# Fitting a nanobody to Sesquipedalian

How does a binder grip a surface crowded with charged and polar side chains? This site on Sesquipedalian, from *Anaeramoeba flamelloides*, spreads glutamates, glutamines and histidines across helices and strands, with a few nonpolar residues among them. Burying a polar group strips away its water, and the binder has to repay that cost.

Target sequence: MSQQTKTKTKNETKTKEGYLFRKKVIGWKKNYFCLNGVNLTFYESRENKKLLGTIDISEAHMLPETDEKNSKHSFILTLHLPGGKSIKVSTDTQFNRDLWMKHIEENQEQTSEEN

Starting nanobody: QVQLQESGGGLVQAGGSLRLSCAASGRTSIINKVGWFRKAPGKEREFVAAIYMRSGRTYYADSVKGRFAFSRDNAKNTVYLQMNSLKPEDTAVYYCVATEYYLDGSGGPVFNYYWGQGTQVTVSS

Here is the predicted structure of the unmutated complex.
């Protein structure tokens, strides 16, 4: 019932693009992320759109954390995915991490009501 | 500014039931989501279940769907996770996590998370 007059339109899902640091086995790699609906796609860079992966965020569960010991990667967001998988990203400001969280949650809420 | 206290873990035989509690204190009026995660030895931490406090909407990992269910007592700022038909694979330390949400002085969203200390659940065959 969260949308009484609900009809899915492109205006009810948001897009967001930008760089995030993606956690590797050792260290972090800066990659370009694009959220469109429930698809979170990431590329080598904005200029080099070599596709590295696509994540379906419809069943993702986010966990923010703060690492005060790491000024470049202080604001961490883990997306926990089905099958026990996860992806971890970070930003250097809490505002940027939280804005990503807001966009992801908005898109999760809108698309979950359709299915 | 938010403290979480888990309880209700223990040892139970396969097929049995436990009810976990997550009681919140402190600045609880801005908690928007409560979730459970679990960590078993040798495994990565995994999502178990979550409830959005305003809407009441719940989410469950596929491995627990149909067996685990939320309930809550708003007067006590407590959510419960009823765990039925427990299996040895459910053995883990279970952590309650609460999300705090508010707007800062400039109107920007702020999300903070708080963890409980964890409660052990052991399911024997």
């Amino acid at each position: 019932m969260s949308q009484q007059t609900k009809t899915k339109t492109k205006n009810e899902t948001k897009t967001k693009e930008g760089y995030l640091f993606r956690k590797k086995v050792i260290g972090w790699k800066k990659n370009y992320f694009c959220l469109n609906g429930v698809n979170l796609t990431f590329y080598e860079s904005r200029e080099n759109k070599k596709l590295l992966g696509t994540i379906d965020i419809s069943e993702a569960h986010m966990l923010p954390e703060t690492d005060e010991k790491n000024s470049k990667h202080s604001f961490i967001l883990t997306l926990h995915l089905p099958g026990g998988k996860s992806i971890k990203v970070s930003t250097d400001t809490q505002f940027n991490r939280d804005l990503w969280m807001k966009h992801i949650e908005e898109n999760q809420e809108q698309t979950s009501e359709e299915n | 500014q938010v403290q979480l206290q888990e309880s209700g873990g223990g040892l139970v035989q396969a097929g049995g039931s436990l009810r976990l509690s997550c009681a919140a204190s402190g600045r609880t009026s801005i908690i928007n989501k409560v979730g459970w995660f679990r960590k078993a030895p040798g495994k990565e931490r995994e999502f178990v279940a979550a409830i959005y406090m305003r809407s009441g909407r719940t989410y469950y990992a596929d491995s627990v769907k149909g067996r685990f269910a939320f309930s809550r007592d708003n007067a006590k700022n407590t959510v419960y996770l009823q765990m039925n038909s427990l299996k040895p694979e459910d053995t883990a330390v279970y952590y309650c996590v609460a999300t705090e949400y508010y707007l800062d002085g400039s109107g920007g969203p702020v999300f903070n998370y708080y963890w409980g200390q964890g409660t052990q659940v052991t399911v024997s065959s």

All structures and binding outcomes here are computed predictions, with nothing measured in an assay. Numbering runs sequentially along each chain, without an antibody scheme, and residues belong to the binder unless marked as the target's. Each candidate is compared with the parent sequence, the best design so far.

## 1. Y52N and G105S

Problem: Tyr52 in CDR2 grazes target Glu105 and Glu109, while Gly105 in CDR3 has no lasting contact. Would you keep the Y52N/G105S candidate or drop it?

Solution: Keep it; predicted binding improves, and it becomes the parent sequence. Asn52 hydrogen-bonds to target Glu109, Ser105 stays unengaged, and Lys33 loses its salt bridge to target Glu105. The new hydrogen bond plausibly helps, though neither substitution is tested alone.

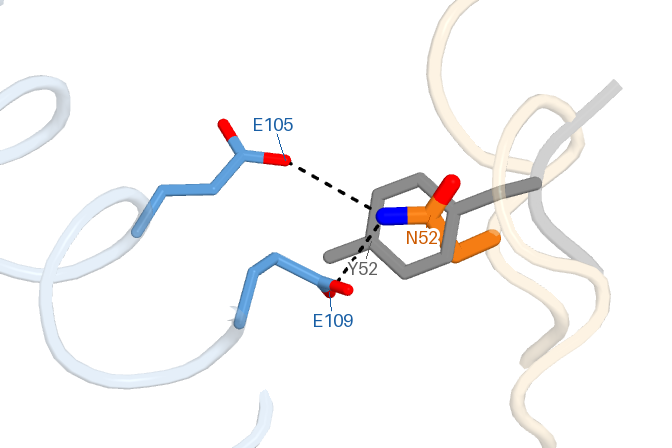
Y52N beside target Glu105 and Glu109, with the old side chain gray, the new one orange and target residues blue. Throughout, dashed lines are the polar contacts of just the one model drawn; the discussion ignores those that don't recur across predictions.

## 2. N52F

Problem: Asn52 hydrogen-bonds to target Glu109. Is N52F expected to keep, gain or lose binding?

Solution: It is expected to lose a great deal, and no reliable complex emerges. Unlike asparagine or tyrosine, phenylalanine offers this acidic patch no polar group, which probably matters.

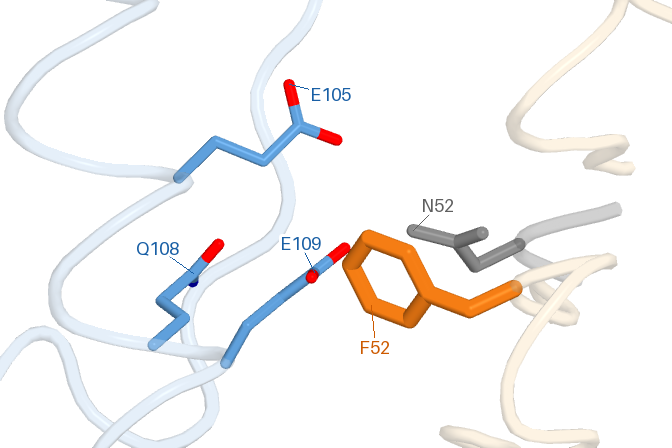
N52F beside target Glu105, Gln108 and Glu109.

## 3. N32V and N112V

Problem: Asn32 in CDR1 hydrogen-bonds to target Glu105, and Asn112 in CDR3 to target Gln94. Does N32V/N112V make the association less stable?

Solution: Yes, the modelled association is far less stable, with no dependable placement. Valine side chains cannot make either bond, though which loss matters more is unresolved.

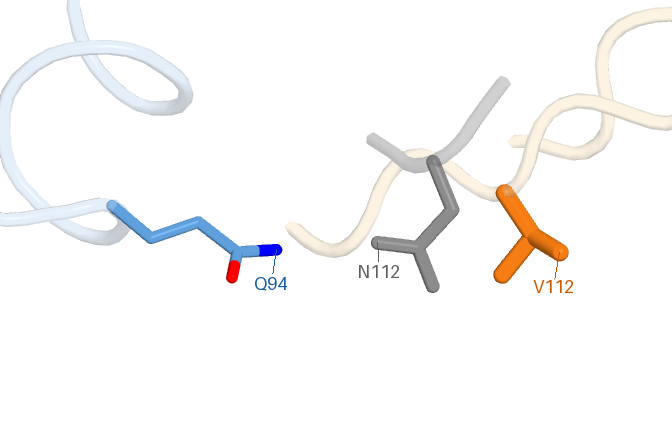
N112V beside target Gln94.

## 4. V110Q and Y113W

Problem: In CDR3, Val110 brushes target Gln94 and Asp98. Tyr113 rests against target Pro64 and Glu65 and hydrogen-bonds to the target's Thr66 backbone. Does V110Q/Y113W raise binding?

Solution: It doesn't; predicted binding falls sharply. Gln110 finds no steady partner, Trp113 retains only target Pro64, and Phe111 and Asn112 lose hydrogen bonds. The bulkier ring may displace the loop, but Gln110 could contribute.

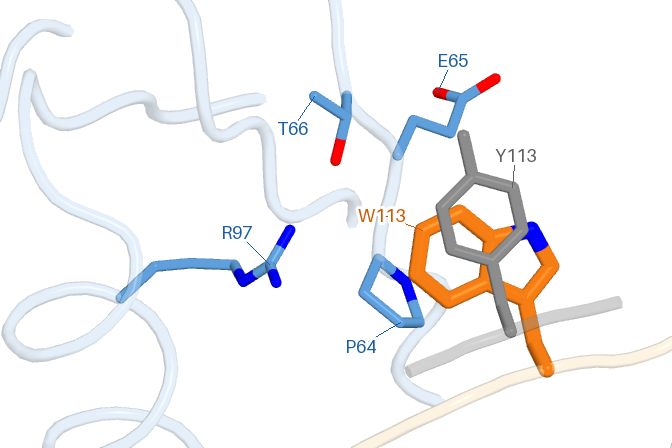
Y113W beside target Pro64, Glu65, Thr66 and Arg97.

## 5. F111R

Problem: Phe111 in CDR3 lies against target Asp98, Met101 and Lys102, and its backbone hydrogen-bonds to target Gln94, Arg97 and Asp98. What is F111R likely to do to binding?

Solution: It is predicted to diminish it greatly, leaving no trustworthy pose. A flexible, charged side chain probably cannot replace a ring seated on the helix's nonpolar atoms.

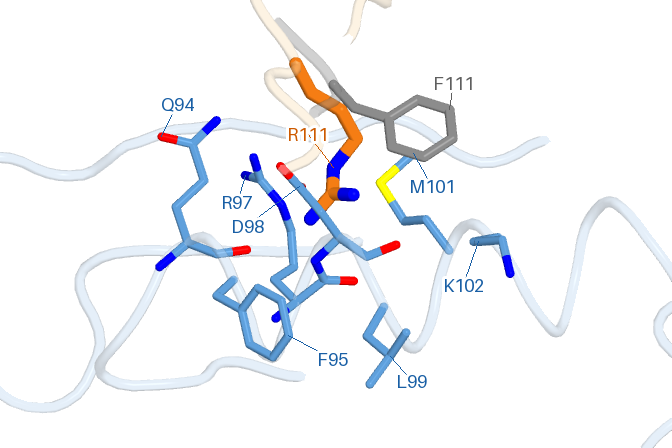
F111R laid onto the parent's pose, near target Asp98, Met101 and Lys102.

## 6. T99S and Y113E

Problem: Thr99 in CDR3 and Tyr113 both lean on target Pro64. Does T99S/Y113E impair binding?

Solution: Yes, predicted binding is severely impaired, and the binder's position is uncertain. Both substitutions remove carbon from around the proline, and Glu113 may also repel target Glu65.

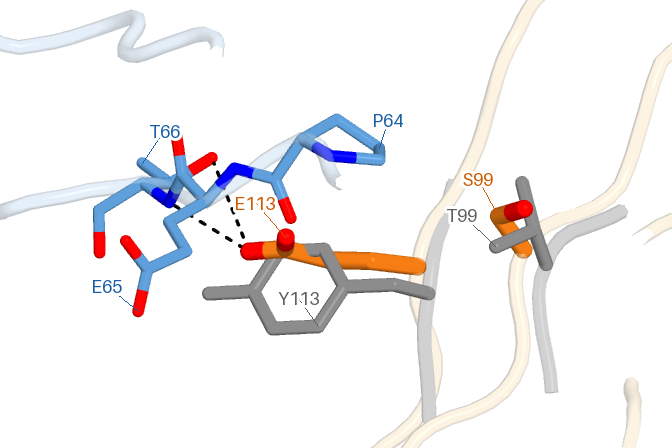
Y113E and T99S beside target Pro64, Glu65 and Thr66.

## 7. N52V and Y101D

Problem: Asn52 bonds to target Glu109, while Tyr101 in CDR3 just reaches target Lys102. Would you keep N52V/Y101D or drop it?

Solution: Drop it; computed binding suffers badly, with no convincing complex. Losing the hydrogen bond could be responsible, as could adding an acid near a glutamate-rich helix.

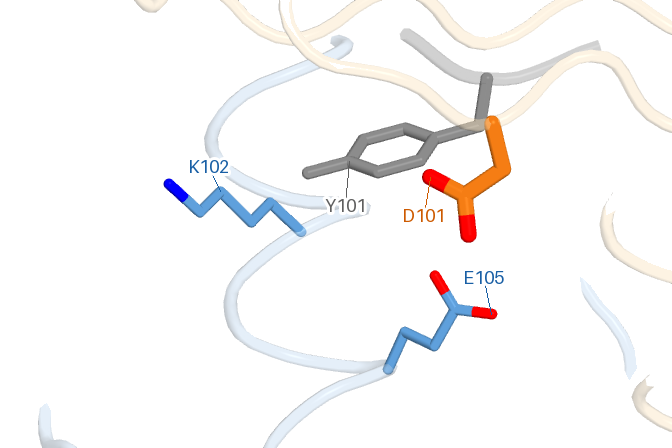
Y101D beside target Lys102 and Glu105.

## 8. Y113F

Problem: Tyr113 hydrogen-bonds to the target's Thr66 backbone. Should Y113F, which removes only the hydroxyl, keep, gain or lose binding?

Solution: It is expected to lose binding. Phe113 still covers target Pro64 and Glu65 but lacks the hydrogen bond, suggesting that the hydroxyl adds something beyond the ring's packing.

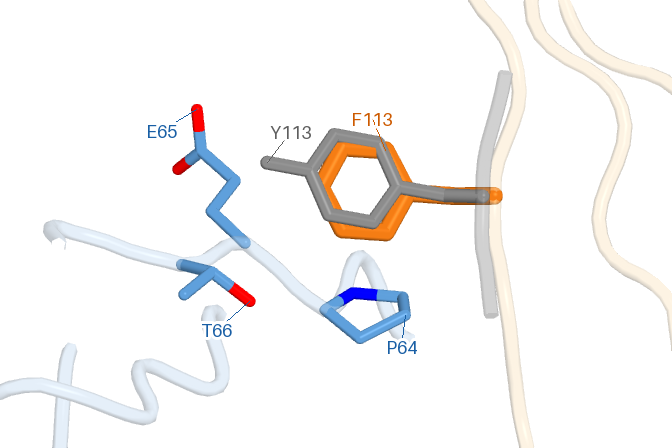
Y113F beside target Pro64, Glu65 and Thr66.

## 9. V110R and F111Q

Problem: Val110 skims the target helix on which Phe111 sits. Does V110R/F111Q destabilize the association?

Solution: Yes, it is predicted to be far less stable, without a credible pose. Losing the aromatic ring is a likely cause, consistent with F111R, although Arg110 may add to the damage.

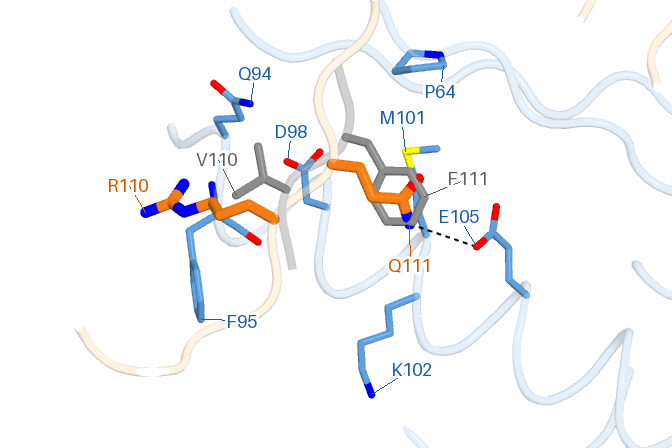
F111Q and V110R near target Gln94, Asp98, Met101 and Lys102.

## 10. Y59R and T99I

Problem: Tyr59 in CDR2 lies along target Glu59, Ala60 and His61, and Thr99 meets target Pro64. Does Y59R/T99I raise binding?

Solution: No, it greatly lowers predicted binding. Arg59 touches target His61 and bonds to the target's Ser58 backbone, but Ile99 disengages. The binder shifts, breaking the salt bridge from framework Arg45 to target Glu65. Either substitution might spoil the fit against the strand.

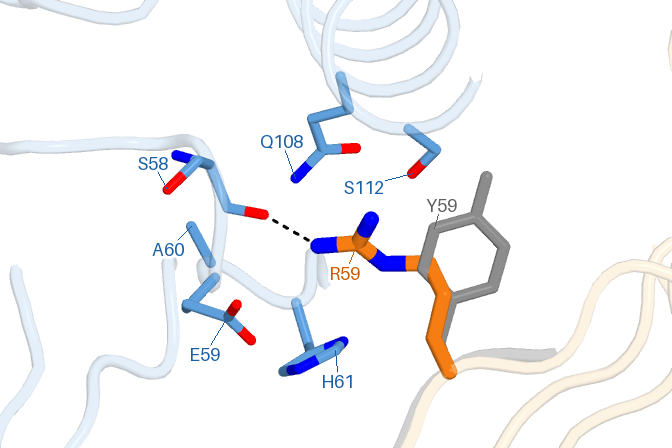
Y59R near target Ser58 and His61, with the old binder laid onto the new pose.

## 11. F111H

Problem: Phe111 presses against target Asp98, Met101 and Lys102. What is F111H likely to do?

Solution: It diminishes predicted binding. His111 keeps that packing and hydrogen-bonds to target Asp98 and Glu105, but its backbone bonds to target Gln94 and Arg97 disappear. The new polar contacts apparently cannot compensate for a smaller, less hydrophobic ring.

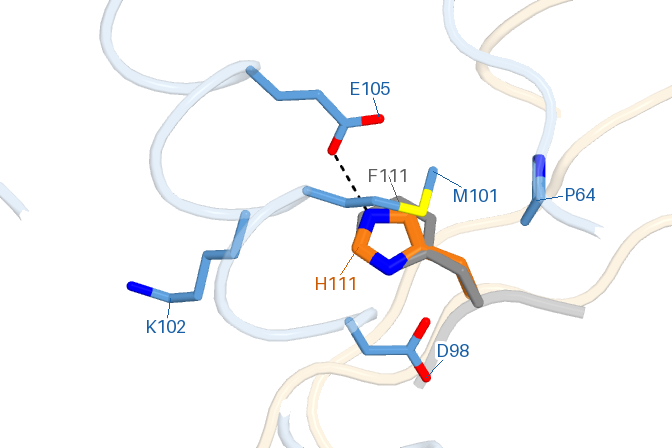
F111H beside target Asp98, Met101, Lys102 and Glu105.

## 12. A50Y and Y59E

Problem: Ala50 and Tyr59 in CDR2 both contact target His61. Does A50Y/Y59E impair binding?

Solution: Yes, modelled binding is heavily impaired. Tyr50 makes only glancing contact, and Glu59 hydrogen-bonds to target His61 but leaves target Glu59 and Ala60. Crowding at position 50 or repulsion between the glutamates could explain it.

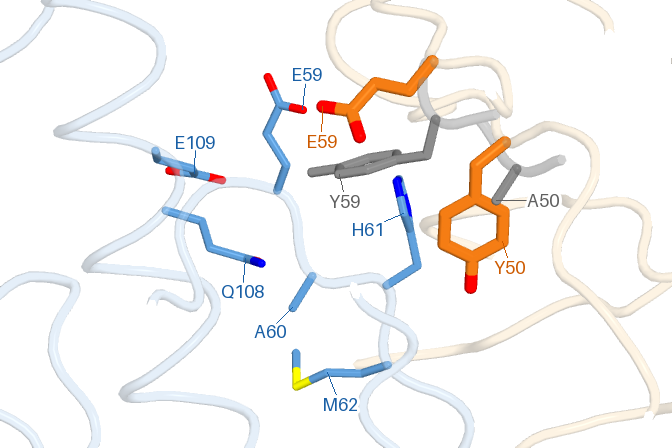
Y59E and A50Y beside target Glu59, Ala60, His61 and Met62.

## 13. V110K and F111W

Problem: Val110 lightly touches target Gln94 and Asp98, beside Phe111's seat on the helix. Would you keep V110K/F111W or drop it?

Solution: Drop it; predicted binding suffers greatly. Lys110 has no steady contact, and Trp111 keeps the packing but loses the backbone hydrogen bonds. An oversized ring may lift the loop, though the lysine's effect is not separated.

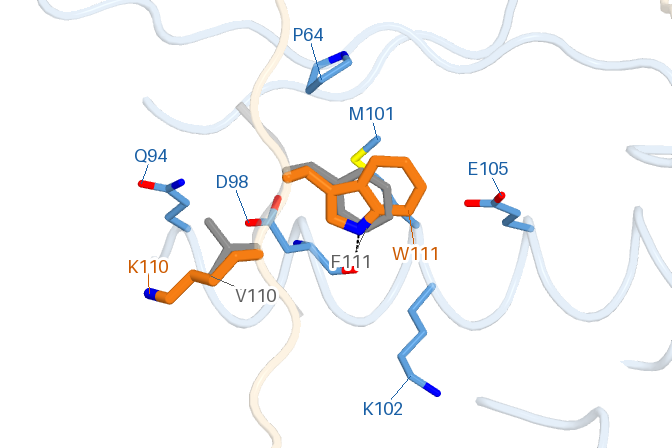
F111W and V110K near target Gln94, Asp98, Met101 and Lys102.

## 14. S55G and S106R

Problem: Ser55 in CDR2 grazes target Glu109, and Ser106 in CDR3 has no regular partner. Is S55G/S106R expected to keep, gain or lose binding?

Solution: It is expected to gain, and becomes the parent sequence. Tyr101 settles against target Lys102, but neither new residue steadily touches the target, so direct contacts leave the gain unexplained.

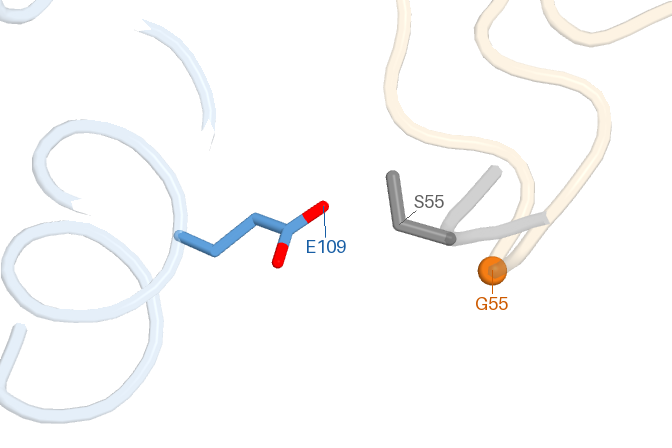
S55G beside target Glu109.

## 15. R57F and V110R

Problem: Arg57 in CDR2 bonds to the target's Ser58 backbone and pairs with target Glu59, while Val110 skims the helix. Does R57F/V110R make the association less stable?

Solution: Yes, computed stability drops steeply. Phe57 loses hold, and Arg110 only brushes the target. Losing Arg57's polar contacts may matter, but every candidate replacing Val110 also fares badly.

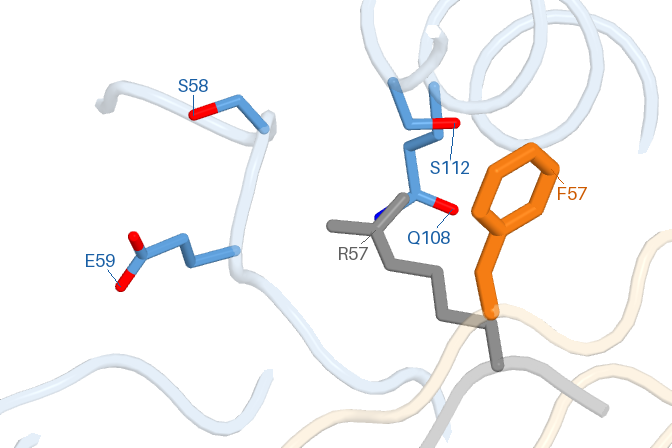
R57F near target Ser58 and Glu59.

## 16. K33R

Problem: Lys33 in CDR1 now scarcely reaches target His61, Met62 and Glu105. Does K33R raise binding?

Solution: It does in the prediction, giving a new parent sequence. Arg33 lies against target His61 and forms a salt bridge with target Glu105, although Arg57 loses its own. Arginine's longer reach and flat charged group probably let it engage strand and helix together.

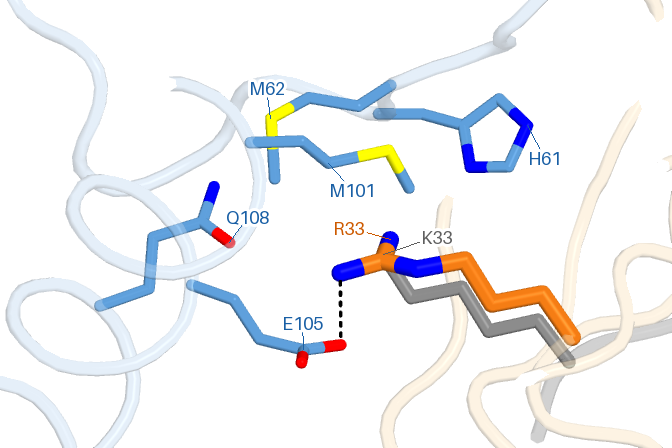
K33R beside target His61, Met62 and Glu105.

## 17. L103Y

Problem: Leu103 in CDR3 makes no sustained contact. What is L103Y likely to do to binding?

Solution: It is predicted to diminish it. Tyr103 meets target Lys102 while Tyr101 loses that contact, suggesting that the rings compete for one surface.

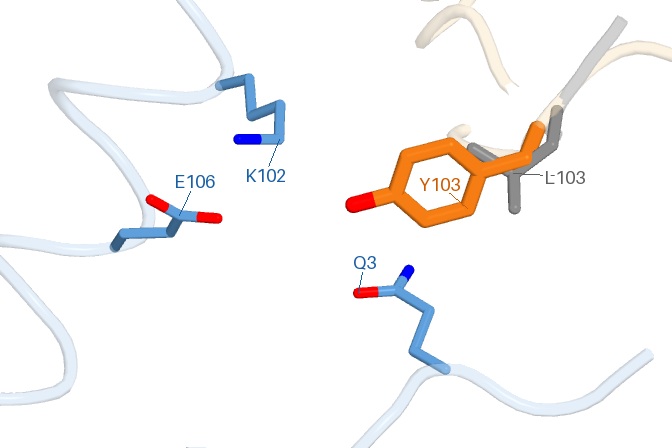
L103Y near target Gln3, Lys102 and Glu106.

## 18. G108R

Problem: Gly108 in CDR3 has no consistent target partner. Does G108R impair binding?

Solution: No, predicted binding is about the same, and the parent sequence stays. Arg108 touches target Phe95, a contact perhaps too peripheral to matter.

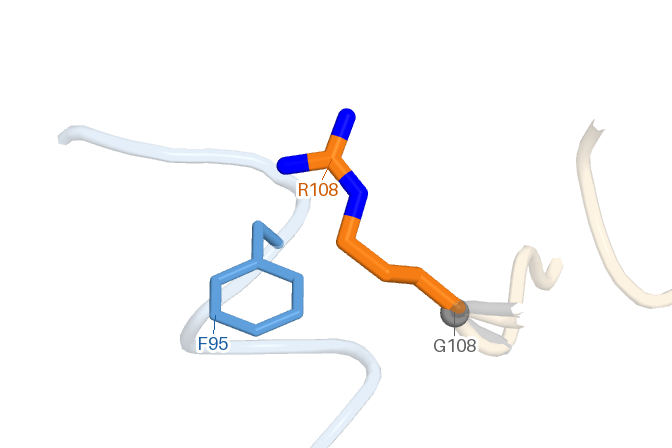
G108R beside target Phe95.

## 19. Y101R and Y113K

Problem: Tyr101 rests on target Lys102, and Tyr113 spans target Pro64 to Thr66. Would you keep Y101R/Y113K or drop it?

Solution: Drop it; predicted binding suffers severely. Arg101 and Lys113 form salt bridges with target Glu105 and Glu65 respectively, but Arg45 loses its bridge to the latter. Approaching already paired glutamates seems poor compensation for losing both rings.

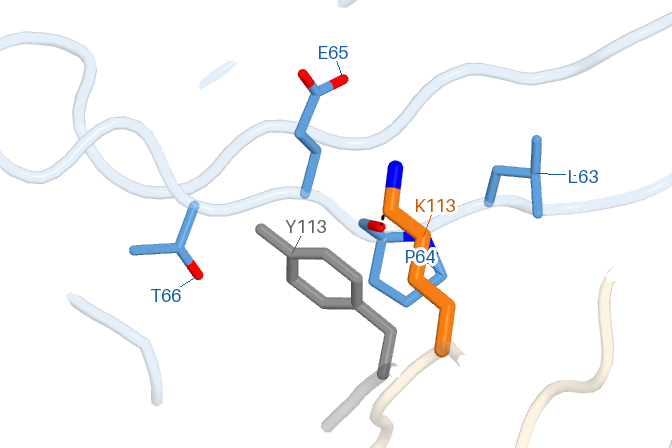
Y113K beside target Leu63, Pro64, Glu65 and Thr66.

## What this target wants

The best design is candidate 16, which carries K33R, Y52N, S55G, G105S and S106R. It is predicted to bind far better than the starting nanobody, with a confidently modelled interface.

Final sequence: QVQLQESGGGLVQAGGSLRLSCAASGRTSIINRVGWFRKAPGKEREFVAAINMRGGRTYYADSVKGRFAFSRDNAKNTVYLQMNSLKPEDTAVYYCVATEYYLDSRGGPVFNYYWGQGTQVTVSS

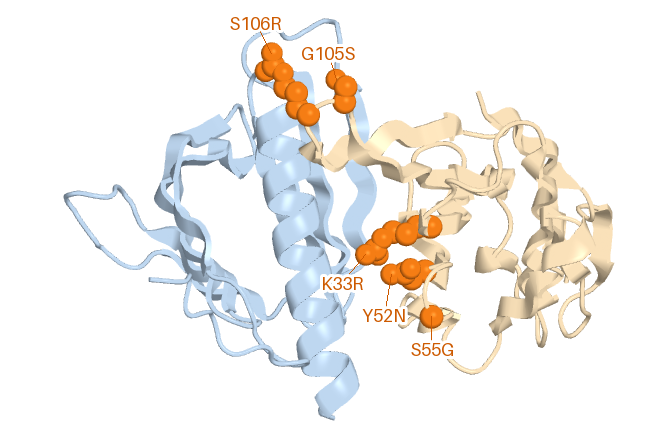
The final complex, with the target pale blue, the binder pale orange and side chains that differ from the start as orange spheres.

The predictions favor closely fitted aromatics in CDR3: phenylalanine at 111, with its ring and backbone both engaging the helix, and tyrosine at 113, with its hydroxyl reaching the strand. On the acidic stretch of helix, they favor arginine at 33 and a small polar side chain, asparagine, at 52. Framework Phe37, Phe47 and Trp115 cover the patch formed by target His61, Leu63 and His80, though no candidate tests them.

Asn32, Ala50, Arg57, Tyr59, Thr99, Tyr101, Val110 and Asn112 look worth retaining, on the weaker evidence of paired substitutions. The predictions argue against nonpolar residues at 52, resized rings at 111 or 113, and trading aromatic packing for charge, even where a new salt bridge forms.